# A nanobody against a putative Bacteroidota endonuclease

The nanobody covered a patch of strands, neighboring loops and helices on its target, a putative endonuclease from Bacteroidota. This surface mixed aliphatic and aromatic side chains with charged groups and exposed backbone.

Target sequence: MYYVYILYSPTKDKYYIGYTGQLTDRFQRHQQGRSKSTKAGRPWLIAYLERFDDPTGAYRRESYIKKQKSRKYVQALVDSYHANPFPLPSQ

Starting nanobody (VHH) sequence: QLQLVESGGGLVQAGGSLRLSCTASGSVKFMGWFRQGPGKEREFVAYIRVSNGITYYADSVKGRFTISRDNAKNTLYLQMNSLKSEDTAVYYCAAPSSNGNDQRRVWGKGTRVTVSS

In silico complex, binder last:
């Protein structure tokens, strides 16, 4: 199972787009400051998830979202997302 | 244009409690609280995703502060318990910009909280 994810940083008011086959582990890496590109924006919220059966579909979708270079487009995806796929840290 | 209005700040003794409120003039997807203490940078306090109620807290306030929302009133709350002198700050409500040419985060004017010993 693969995921395209969008994270939101309240600290930076920025979105981060990625994909992974190991969502829980990858999200923990972002929150723990173990990813250079997202360290400064902690804590991160999961704002959008999209599931894929294979990595090629996830990669293509992530690339498509990034290619739009549009905060407005990203916000529309976030606005459409209502599910909570994981328990997130609340403390 | 989205407007955010904070209220509920004041003077309180250490160990005491306050509840801050923030009313949004329109629909928002994320809302949160930031604060700026004397001589310090503005820092993140707490955030909530409106659609599912998922919350995040800064380490310095975990277990003492609770963020919540009243959807019917479009109002965000911050319950602050066990207040410390280091919690003294101007507290700001914030939400992401939602549309158009407004790419910047929306901020309220702030409400002052002073914690005395």
């Amino acid at each position: 199972m693969y995921y395209v994810y969008i994270l939101y940083s309240p600290t930076k008011d920025k979105y981060y787009i990625g994909y992974t086959g190991q969502l829980t582990d990858r999200f923990q890496r972002h929150q723990q400051g173990r990813s250079k590109s997202t360290k400064a924006g902690r804590p991160w919220l999961i704002a959008y998830l999209e599931r894929f059966d294979d990595p090629t579909g996830a990669y293509r979708r992530e690339s498509y979202i990034k290619k739009q270079k549009s905060r407005k487009y990203v916000q529309a995806l976030v606005d459409s997302y209502h599910a909570n796929p994981f328990p997130l840290p609340s403390q | 244009q989205l407007q955010l209005v904070e209220s509920g700040g004041g003077l309180v003794q250490a160990g005491g409690s306050l509840r801050l409120s923030c009313t949004a003039s329109g629909s928002v997807k994320f809302m949160g609280w930031f604060r700026q203490g004397p001589g310090k940078e503005r820092e993140f306090v707490a955030y909530i995703r409106v659609s599912n109620g998922i919350t995040y807290y800064a380490d310095s306030v975990k277990g003492r502060f609770t963020i919540s929302r009243d959807n019917a009133k479009n109002t965000l709350y911050l319950q602050m318990n066990s207040l410390k002198s280091e919690d003294t700050a101007v507290y700001y409500c914030a939400a992401p910009s939602s549309n158009g040419n407004d790419q910047r985060r929306v901020w309220g004017k702030g409400t002052r909280v002073t914690v005395s010993s």

Nothing was measured in a laboratory: both the structures and the effects of mutations were computed predictions. Residues were numbered sequentially along each chain, without an antibody numbering scheme. Each round mutated the best design so far, called the template, and was judged against it.

## Contacts with the target's strands and loops

Round 1 put aspartate in place of both Tyr56, which rested on target Leu45, and Ser98, which had no lasting partner. The variant ranked lower and could not be placed reliably on the target. Trading a packed ring for a charge may have been costly, but the two mutations were not separated.

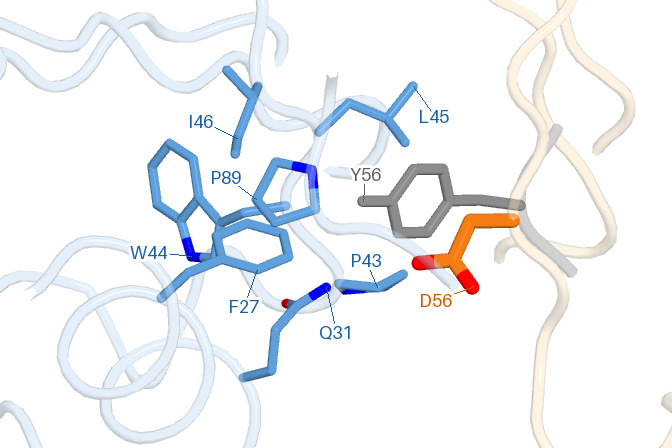
Aspartate (orange) in place of Tyr56 (gray), with target residues including Phe27, Leu45 and Ile46 in blue. Dashes in these pictures mark polar contacts in a single prediction; the description keeps to bonds found in a majority of the models.

Round 2 combined serine in place of Ile54, which touched target Leu88, with alanine in place of Arg105. The arginine hydrogen-bonded to the backbone of target Pro10 and Thr11, and its own backbone bonded to target Asp13. Predicted binding was reduced, and no dependable pose emerged. Both mutations shortened side chains that reached the target, so either could have been responsible.

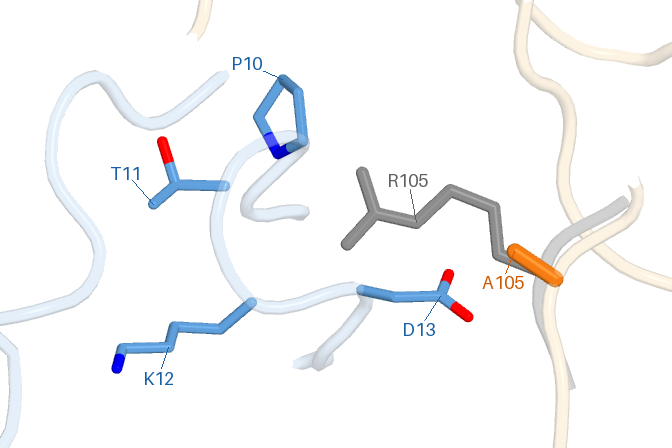
Alanine in place of Arg105, overlaid on the template's pose beside target Pro10, Thr11 and Asp13.

Round 3 paired alanine in place of Arg105 with leucine in place of Phe30, whose ring lay against target Leu45, Ala47 and Val78. The pair was computed to be unfavorable, and the binder's position became uncertain. Loss of the arginine's hydrogen bonds, the ring's packing or both was a plausible cause.

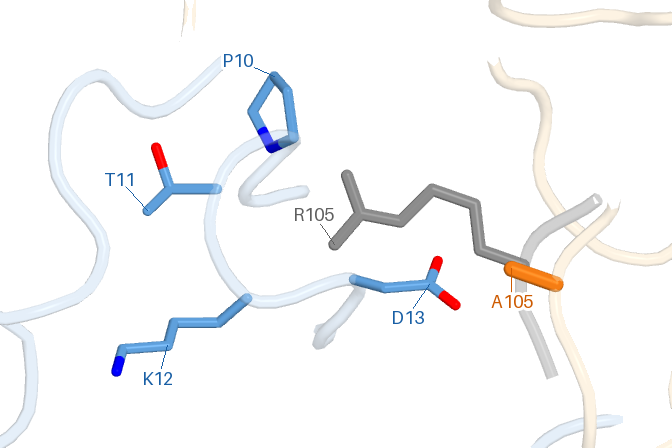
Alanine in place of Arg105, superimposed on the template's pose near target Pro10 through Asp13.

## The surface around target Leu45

Round 4 tested threonine in place of Arg49, which hydrogen-bonded to the backbone of target Ala47, Val78 and Tyr81. The variant ranked higher and became the template. Threonine only grazed target Leu45 and His82, but binder Lys29 and Phe30 now reached His82, and binder Phe44 reached target Thr11. Despite its hydrogen bonds, the long arginine may have kept its neighbors from settling onto the target.

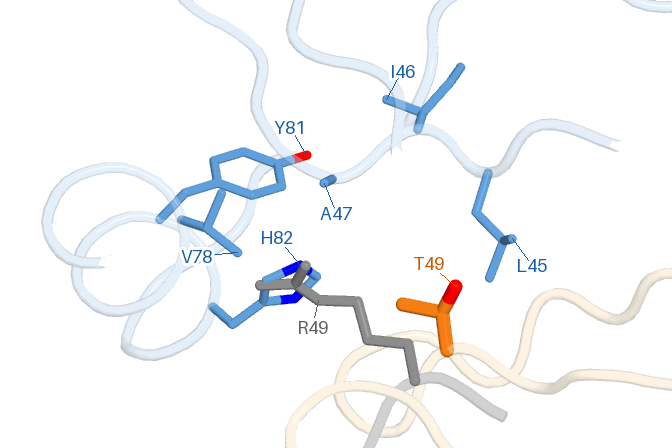
Threonine in place of Arg49, with target Leu45, Ala47, Val78, Tyr81 and His82.

Round 5 introduced phenylalanine in place of Tyr47, which contacted target Tyr8, Pro10 and Leu45. Predicted binding was improved, and the mutation was kept. The ring retained Pro10 and Leu45 but no longer met Tyr8. These nonpolar partners probably suited a ring without a hydroxyl, a group that is costly to bury unpaired.

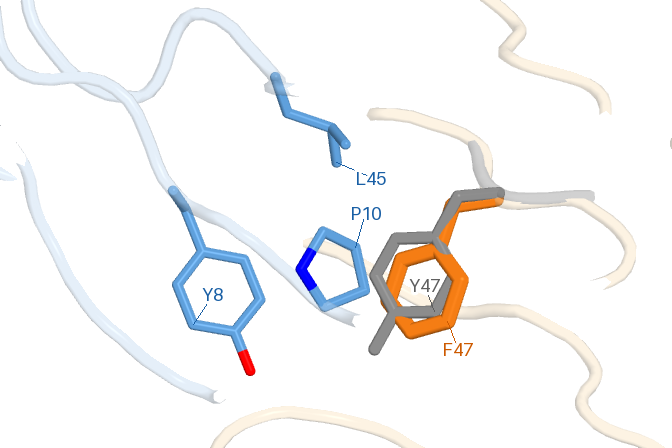
Phenylalanine in place of Tyr47, beside target Tyr8, Pro10 and Leu45.

Round 6 tried leucine in place of Phe30 alone, its ring by then touching target Leu45, Ala47, Val78 and His82. The variant ranked lower. Leucine met only target Tyr8 and Val78, the binder shifted, and the backbone of its Arg105 lost the bond to target Asp13. The broad ring apparently helped set the whole nanobody's position.

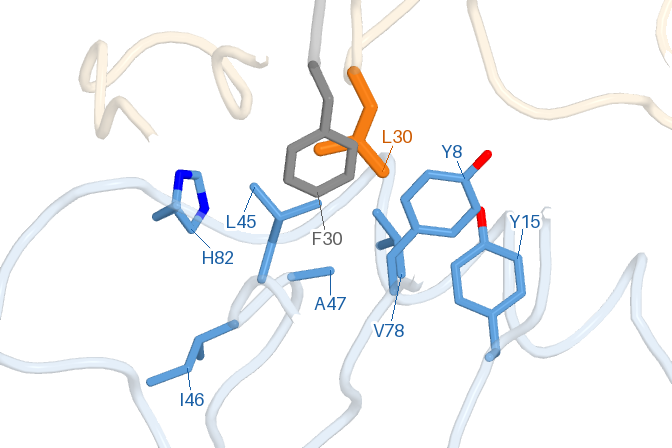
Leucine in place of Phe30, among target Tyr8, Leu45, Ala47, Val78 and His82.

## The flanks of the strand surface

Round 7 brought phenylalanine in place of Ser51, which hydrogen-bonded to target His82, and lysine in place of Pro96, which touched target Tyr8. The combination was computed to be favorable, and both mutations entered the template. Phe51 lay against target Tyr81, His82 and Pro85, while Lys96 ran along target Tyr8 and Tyr15 and formed a salt bridge with Asp13. Binder Lys29 also gained a salt bridge, to target Asp79. Wider packing and charge pairing could each have helped, so neither mutation earned sole credit.

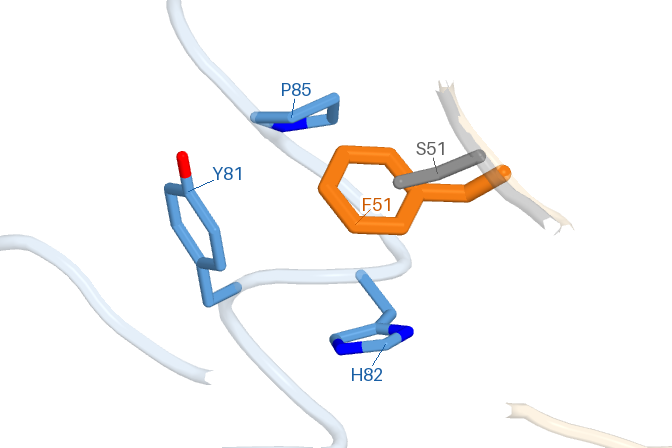
Phenylalanine in place of Ser51, with target Tyr81, His82 and Pro85.

Round 8 put arginine in place of Tyr56, which now contacted target Phe27 and Leu45 and hydrogen-bonded to the backbone of target Ile46. Predicted binding was sharply reduced, with no reliable placement of the binder. A flexible, charged side chain probably could not reproduce the fit of a rigid ring tipped by a hydroxyl.

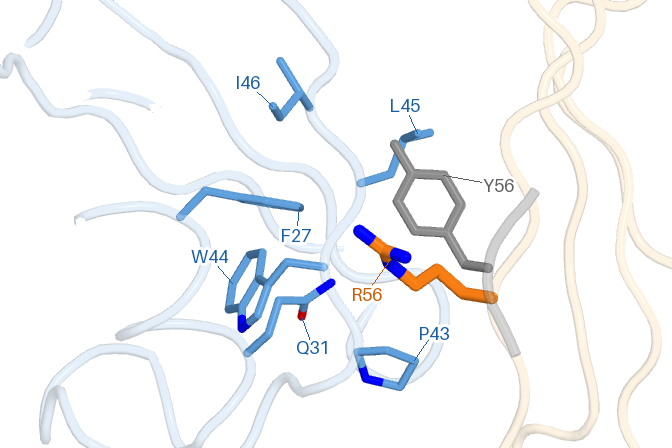
Arginine in place of Tyr56, near target Phe27, Leu45 and Ile46.

Round 9 examined arginine in place of Ser98, which just brushed target Asp79. Predicted binding was essentially unchanged, and the template kept serine. The arginine reached target His82, and binder Lys29 and Asn99 gained hydrogen bonds, but these additions brought no evident benefit.

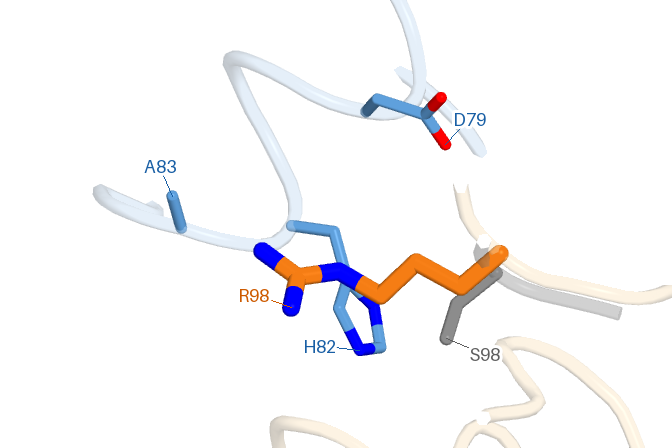
Arginine in place of Ser98, beside target Asp79, His82 and Ala83.

Round 10 joined lysine in place of Tyr56, the partner of target Phe27, Leu45 and Ile46, with arginine in place of Lys96, the partner of target Tyr8, Tyr15 and Asp13. The variant ranked far lower and had no trustworthy pose. Round 8 suggested that a positive charge replacing Tyr56 could account for this, leaving the effect of Arg96 unknown.

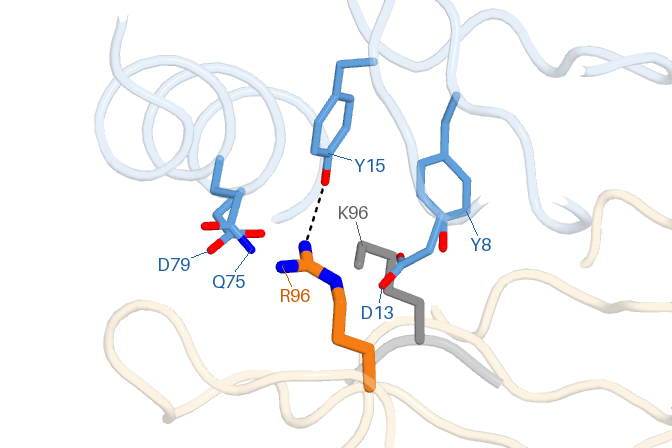
Arginine in place of Lys96, with target Tyr8, Asp13 and Tyr15.

Round 11 used serine in place of Lys29, which leaned on target Val78 and His82 and paired with Asp79. The mutation was computed to be about neutral and was not adopted. Serine scarcely reached His82, and binder Lys96 lost its salt bridge while gaining a hydrogen bond to target Gln75. Either the salt bridges contributed little or new bonds compensated.

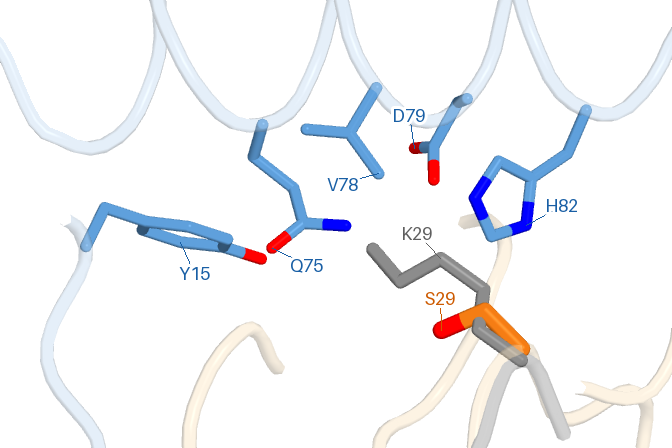
Serine in place of Lys29, near target Val78, Asp79 and His82.

## The nonpolar patch from target Pro10 to Ala47

Round 12 returned to leucine in place of Phe30, which in this template contacted target Tyr8, Leu45, Ala47 and His82. Predicted binding was greatly reduced. Leucine kept only Tyr8, and binder Lys29 and Phe44 lost packing too. Hydrophobicity alone seemed insufficient without the ring's flat reach.

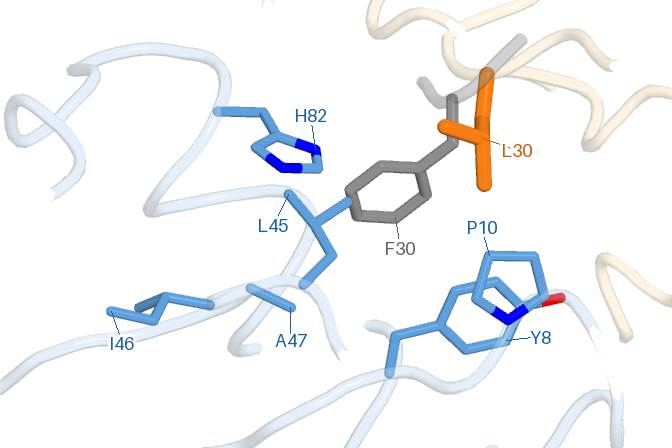
Leucine in place of Phe30, with target Tyr8, Leu45, Ala47 and His82.

Round 13 set asparagine in place of Phe47, which covered target Pro10 and Leu45. This was computed to be strongly unfavorable. Asparagine touched only Leu45, and binder Tyr56 lost its hydrogen bond to target Ile46. A short polar amide was probably a poor match for this nonpolar surface.

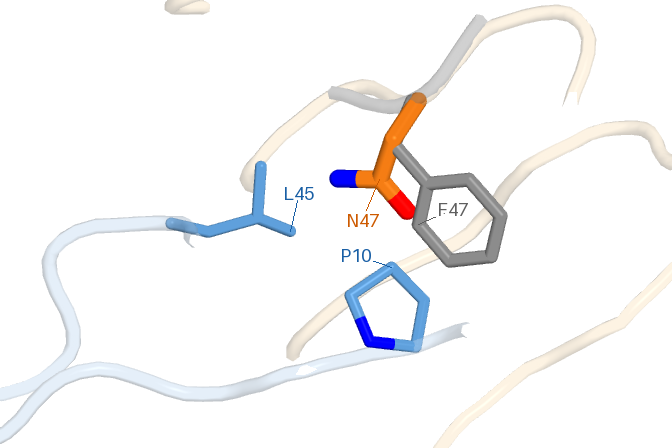
Asparagine in place of Phe47, beside target Pro10 and Leu45.

Round 14 combined isoleucine in place of Thr49, which lightly touched target Leu45, Ile46 and His82, with serine in place of Asn99, which had no persistent contact. The variant ranked higher, and both mutations were carried forward. Ile49 settled against Leu45, while Ser99 still lacked a steady partner. Better nonpolar packing was the likelier explanation, although neither mutation was tested alone.

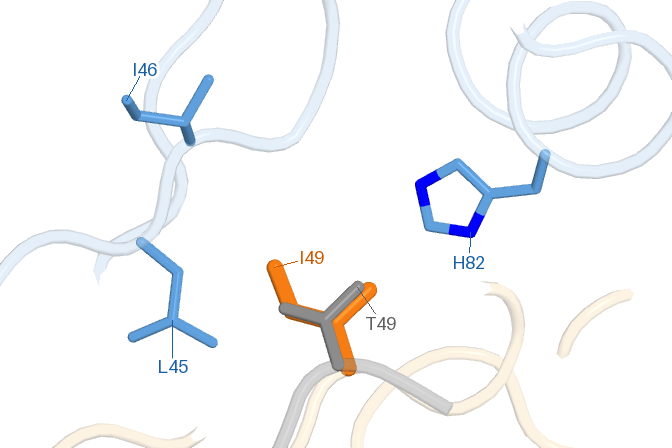
Isoleucine in place of Thr49, with target Leu45, Ile46 and His82.

Round 15 put tryptophan in place of Ile49, which rested on target Leu45, and asparagine in place of Gly100, which skimmed target Gln75. Predicted binding was much reduced. Tryptophan reached target Ala47, Val78 and His82, hydrogen-bonding to the histidine, while Asn100 found no stable partner. Binder Phe30 lost target Leu45, and binder Lys29 lost Val78 and His82. The indole may have crowded these neighbors, though losing glycine's flexibility could also have mattered.

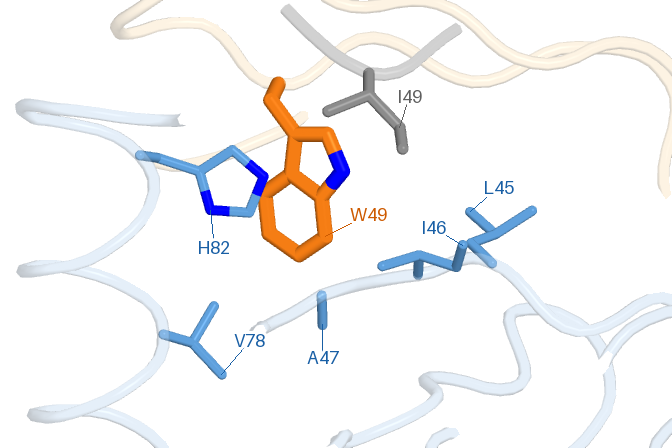
Tryptophan in place of Ile49, among target Leu45, Ala47, Val78 and His82.

## Across the strands, from target Phe27 to Tyr15

Round 16 tested isoleucine in place of Tyr56, which engaged target Phe27, Leu45 and Ile46, with tyrosine in place of Lys96, which engaged target Tyr8, Tyr15 and Asp13. The design ranked far lower. Ile56 touched target Pro10, Pro43 and Leu45 but could not supply the hydroxyl's hydrogen bond. Tyr96 bonded to Tyr8 without the salt bridge, and binder Arg105 lost hydrogen bonds to target Thr11 and Asp13, though it gained a salt bridge to the latter. Either mutation could have disturbed the fit.

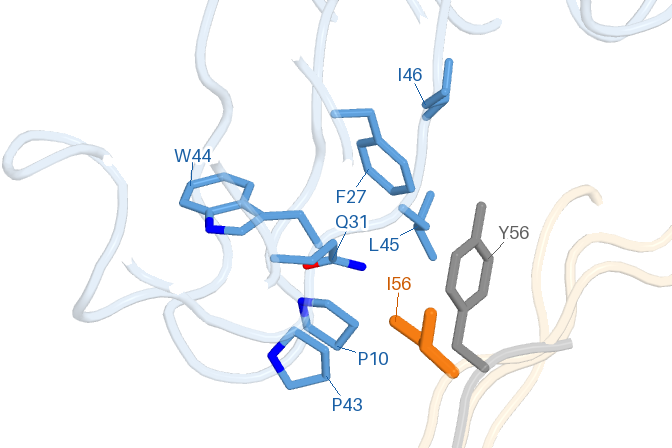
Isoleucine in place of Tyr56, with target Pro10, Phe27, Pro43, Leu45 and Ile46.

Round 17 introduced phenylalanine in place of Ile49, the neighbor of target Leu45. The mutation was computed to be highly unfavorable. The ring touched target Leu45, Ala47 and His82, yet binder Phe30 and Lys29 lost the same contacts as in round 15. This supported the inference that a bulky residue at position 49 displaced its neighbors.

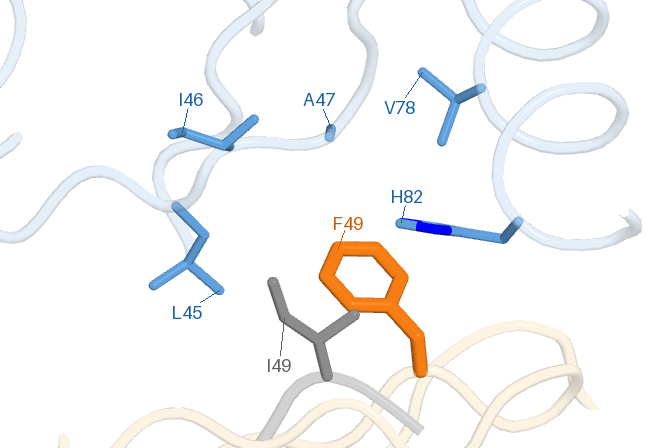
Phenylalanine in place of Ile49, near target Leu45, Ala47 and His82.

Round 18 paired isoleucine in place of Phe30, which spanned target Tyr8, Leu45, Ala47 and His82, with histidine in place of Lys96, which met target Tyr8, Tyr15 and Asp13. Predicted binding was severely reduced, and the pose was left uncertain. The earlier leucine variants cast suspicion on the loss of Phe30, but histidine's share remained unknown.

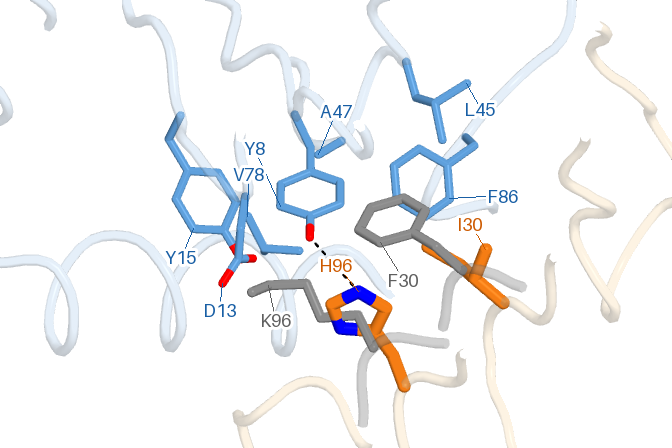
Isoleucine in place of Phe30 and histidine in place of Lys96, with target Tyr8, Asp13, Tyr15, Leu45 and Ala47.

Round 19 tried isoleucine in place of Tyr56 alone, replacing the partner of target Phe27, Leu45 and Ile46. The variant ranked lower. Isoleucine contacted target Pro43 and Leu45 but missed Phe27 and the bond to Ile46, which probably explained the decline. The steeper fall in round 16 suggested that Tyr96 had added a cost there.

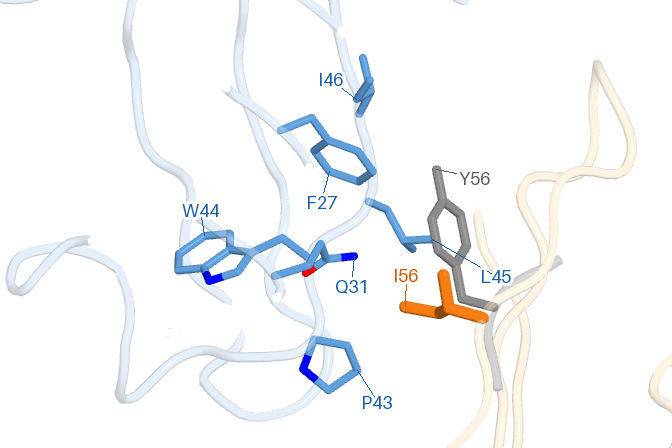
Isoleucine in place of Tyr56, beside target Phe27, Pro43, Leu45 and Ile46.

## The interface as a whole

The best design was the template from round 14, which ranked far higher than the start and had a confidently predicted interface. It carried phenylalanine in place of Tyr47 and Ser51, isoleucine in place of Arg49, lysine in place of Pro96 and serine in place of Asn99.

Final sequence: QLQLVESGGGLVQAGGSLRLSCTASGSVKFMGWFRQGPGKEREFVAFIIVFNGITYYADSVKGRFTISRDNAKNTLYLQMNSLKSEDTAVYYCAAKSSSGNDQRRVWGKGTRVTVSS

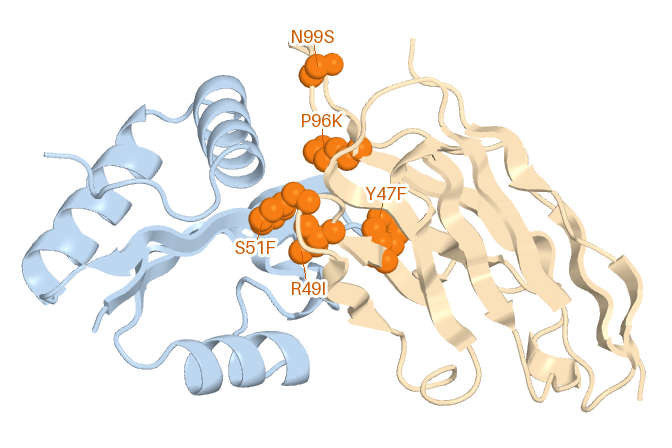
The final complex, with the target pale blue, the binder pale orange and the side chains that differed from the start as orange spheres.

The predictions favored a largely aromatic cluster around target Leu45. Binder Phe30 spanned the strands and the helix bearing target His82, binder Phe47 covered target Pro10, and binder Tyr56 combined packing with a hydrogen bond to the target backbone. Position 49 suited a compact side chain such as isoleucine. At the edges, the favored binder had Phe51 against target Tyr81, His82 and Pro85, Lys96 near target Asp13, and Arg105 on the loop at target Pro10 and Thr11, although these three positions were only changed alongside others.

The predictions disfavored aliphatic replacements for Phe30, a small polar residue at 47, arginine or aromatic rings at 49, and charged residues or isoleucine at 56. Binder positions 29 and 98 tolerated the single mutations tried. Overall, they favored side chains that fitted the target while leaving their neighbors room to do the same.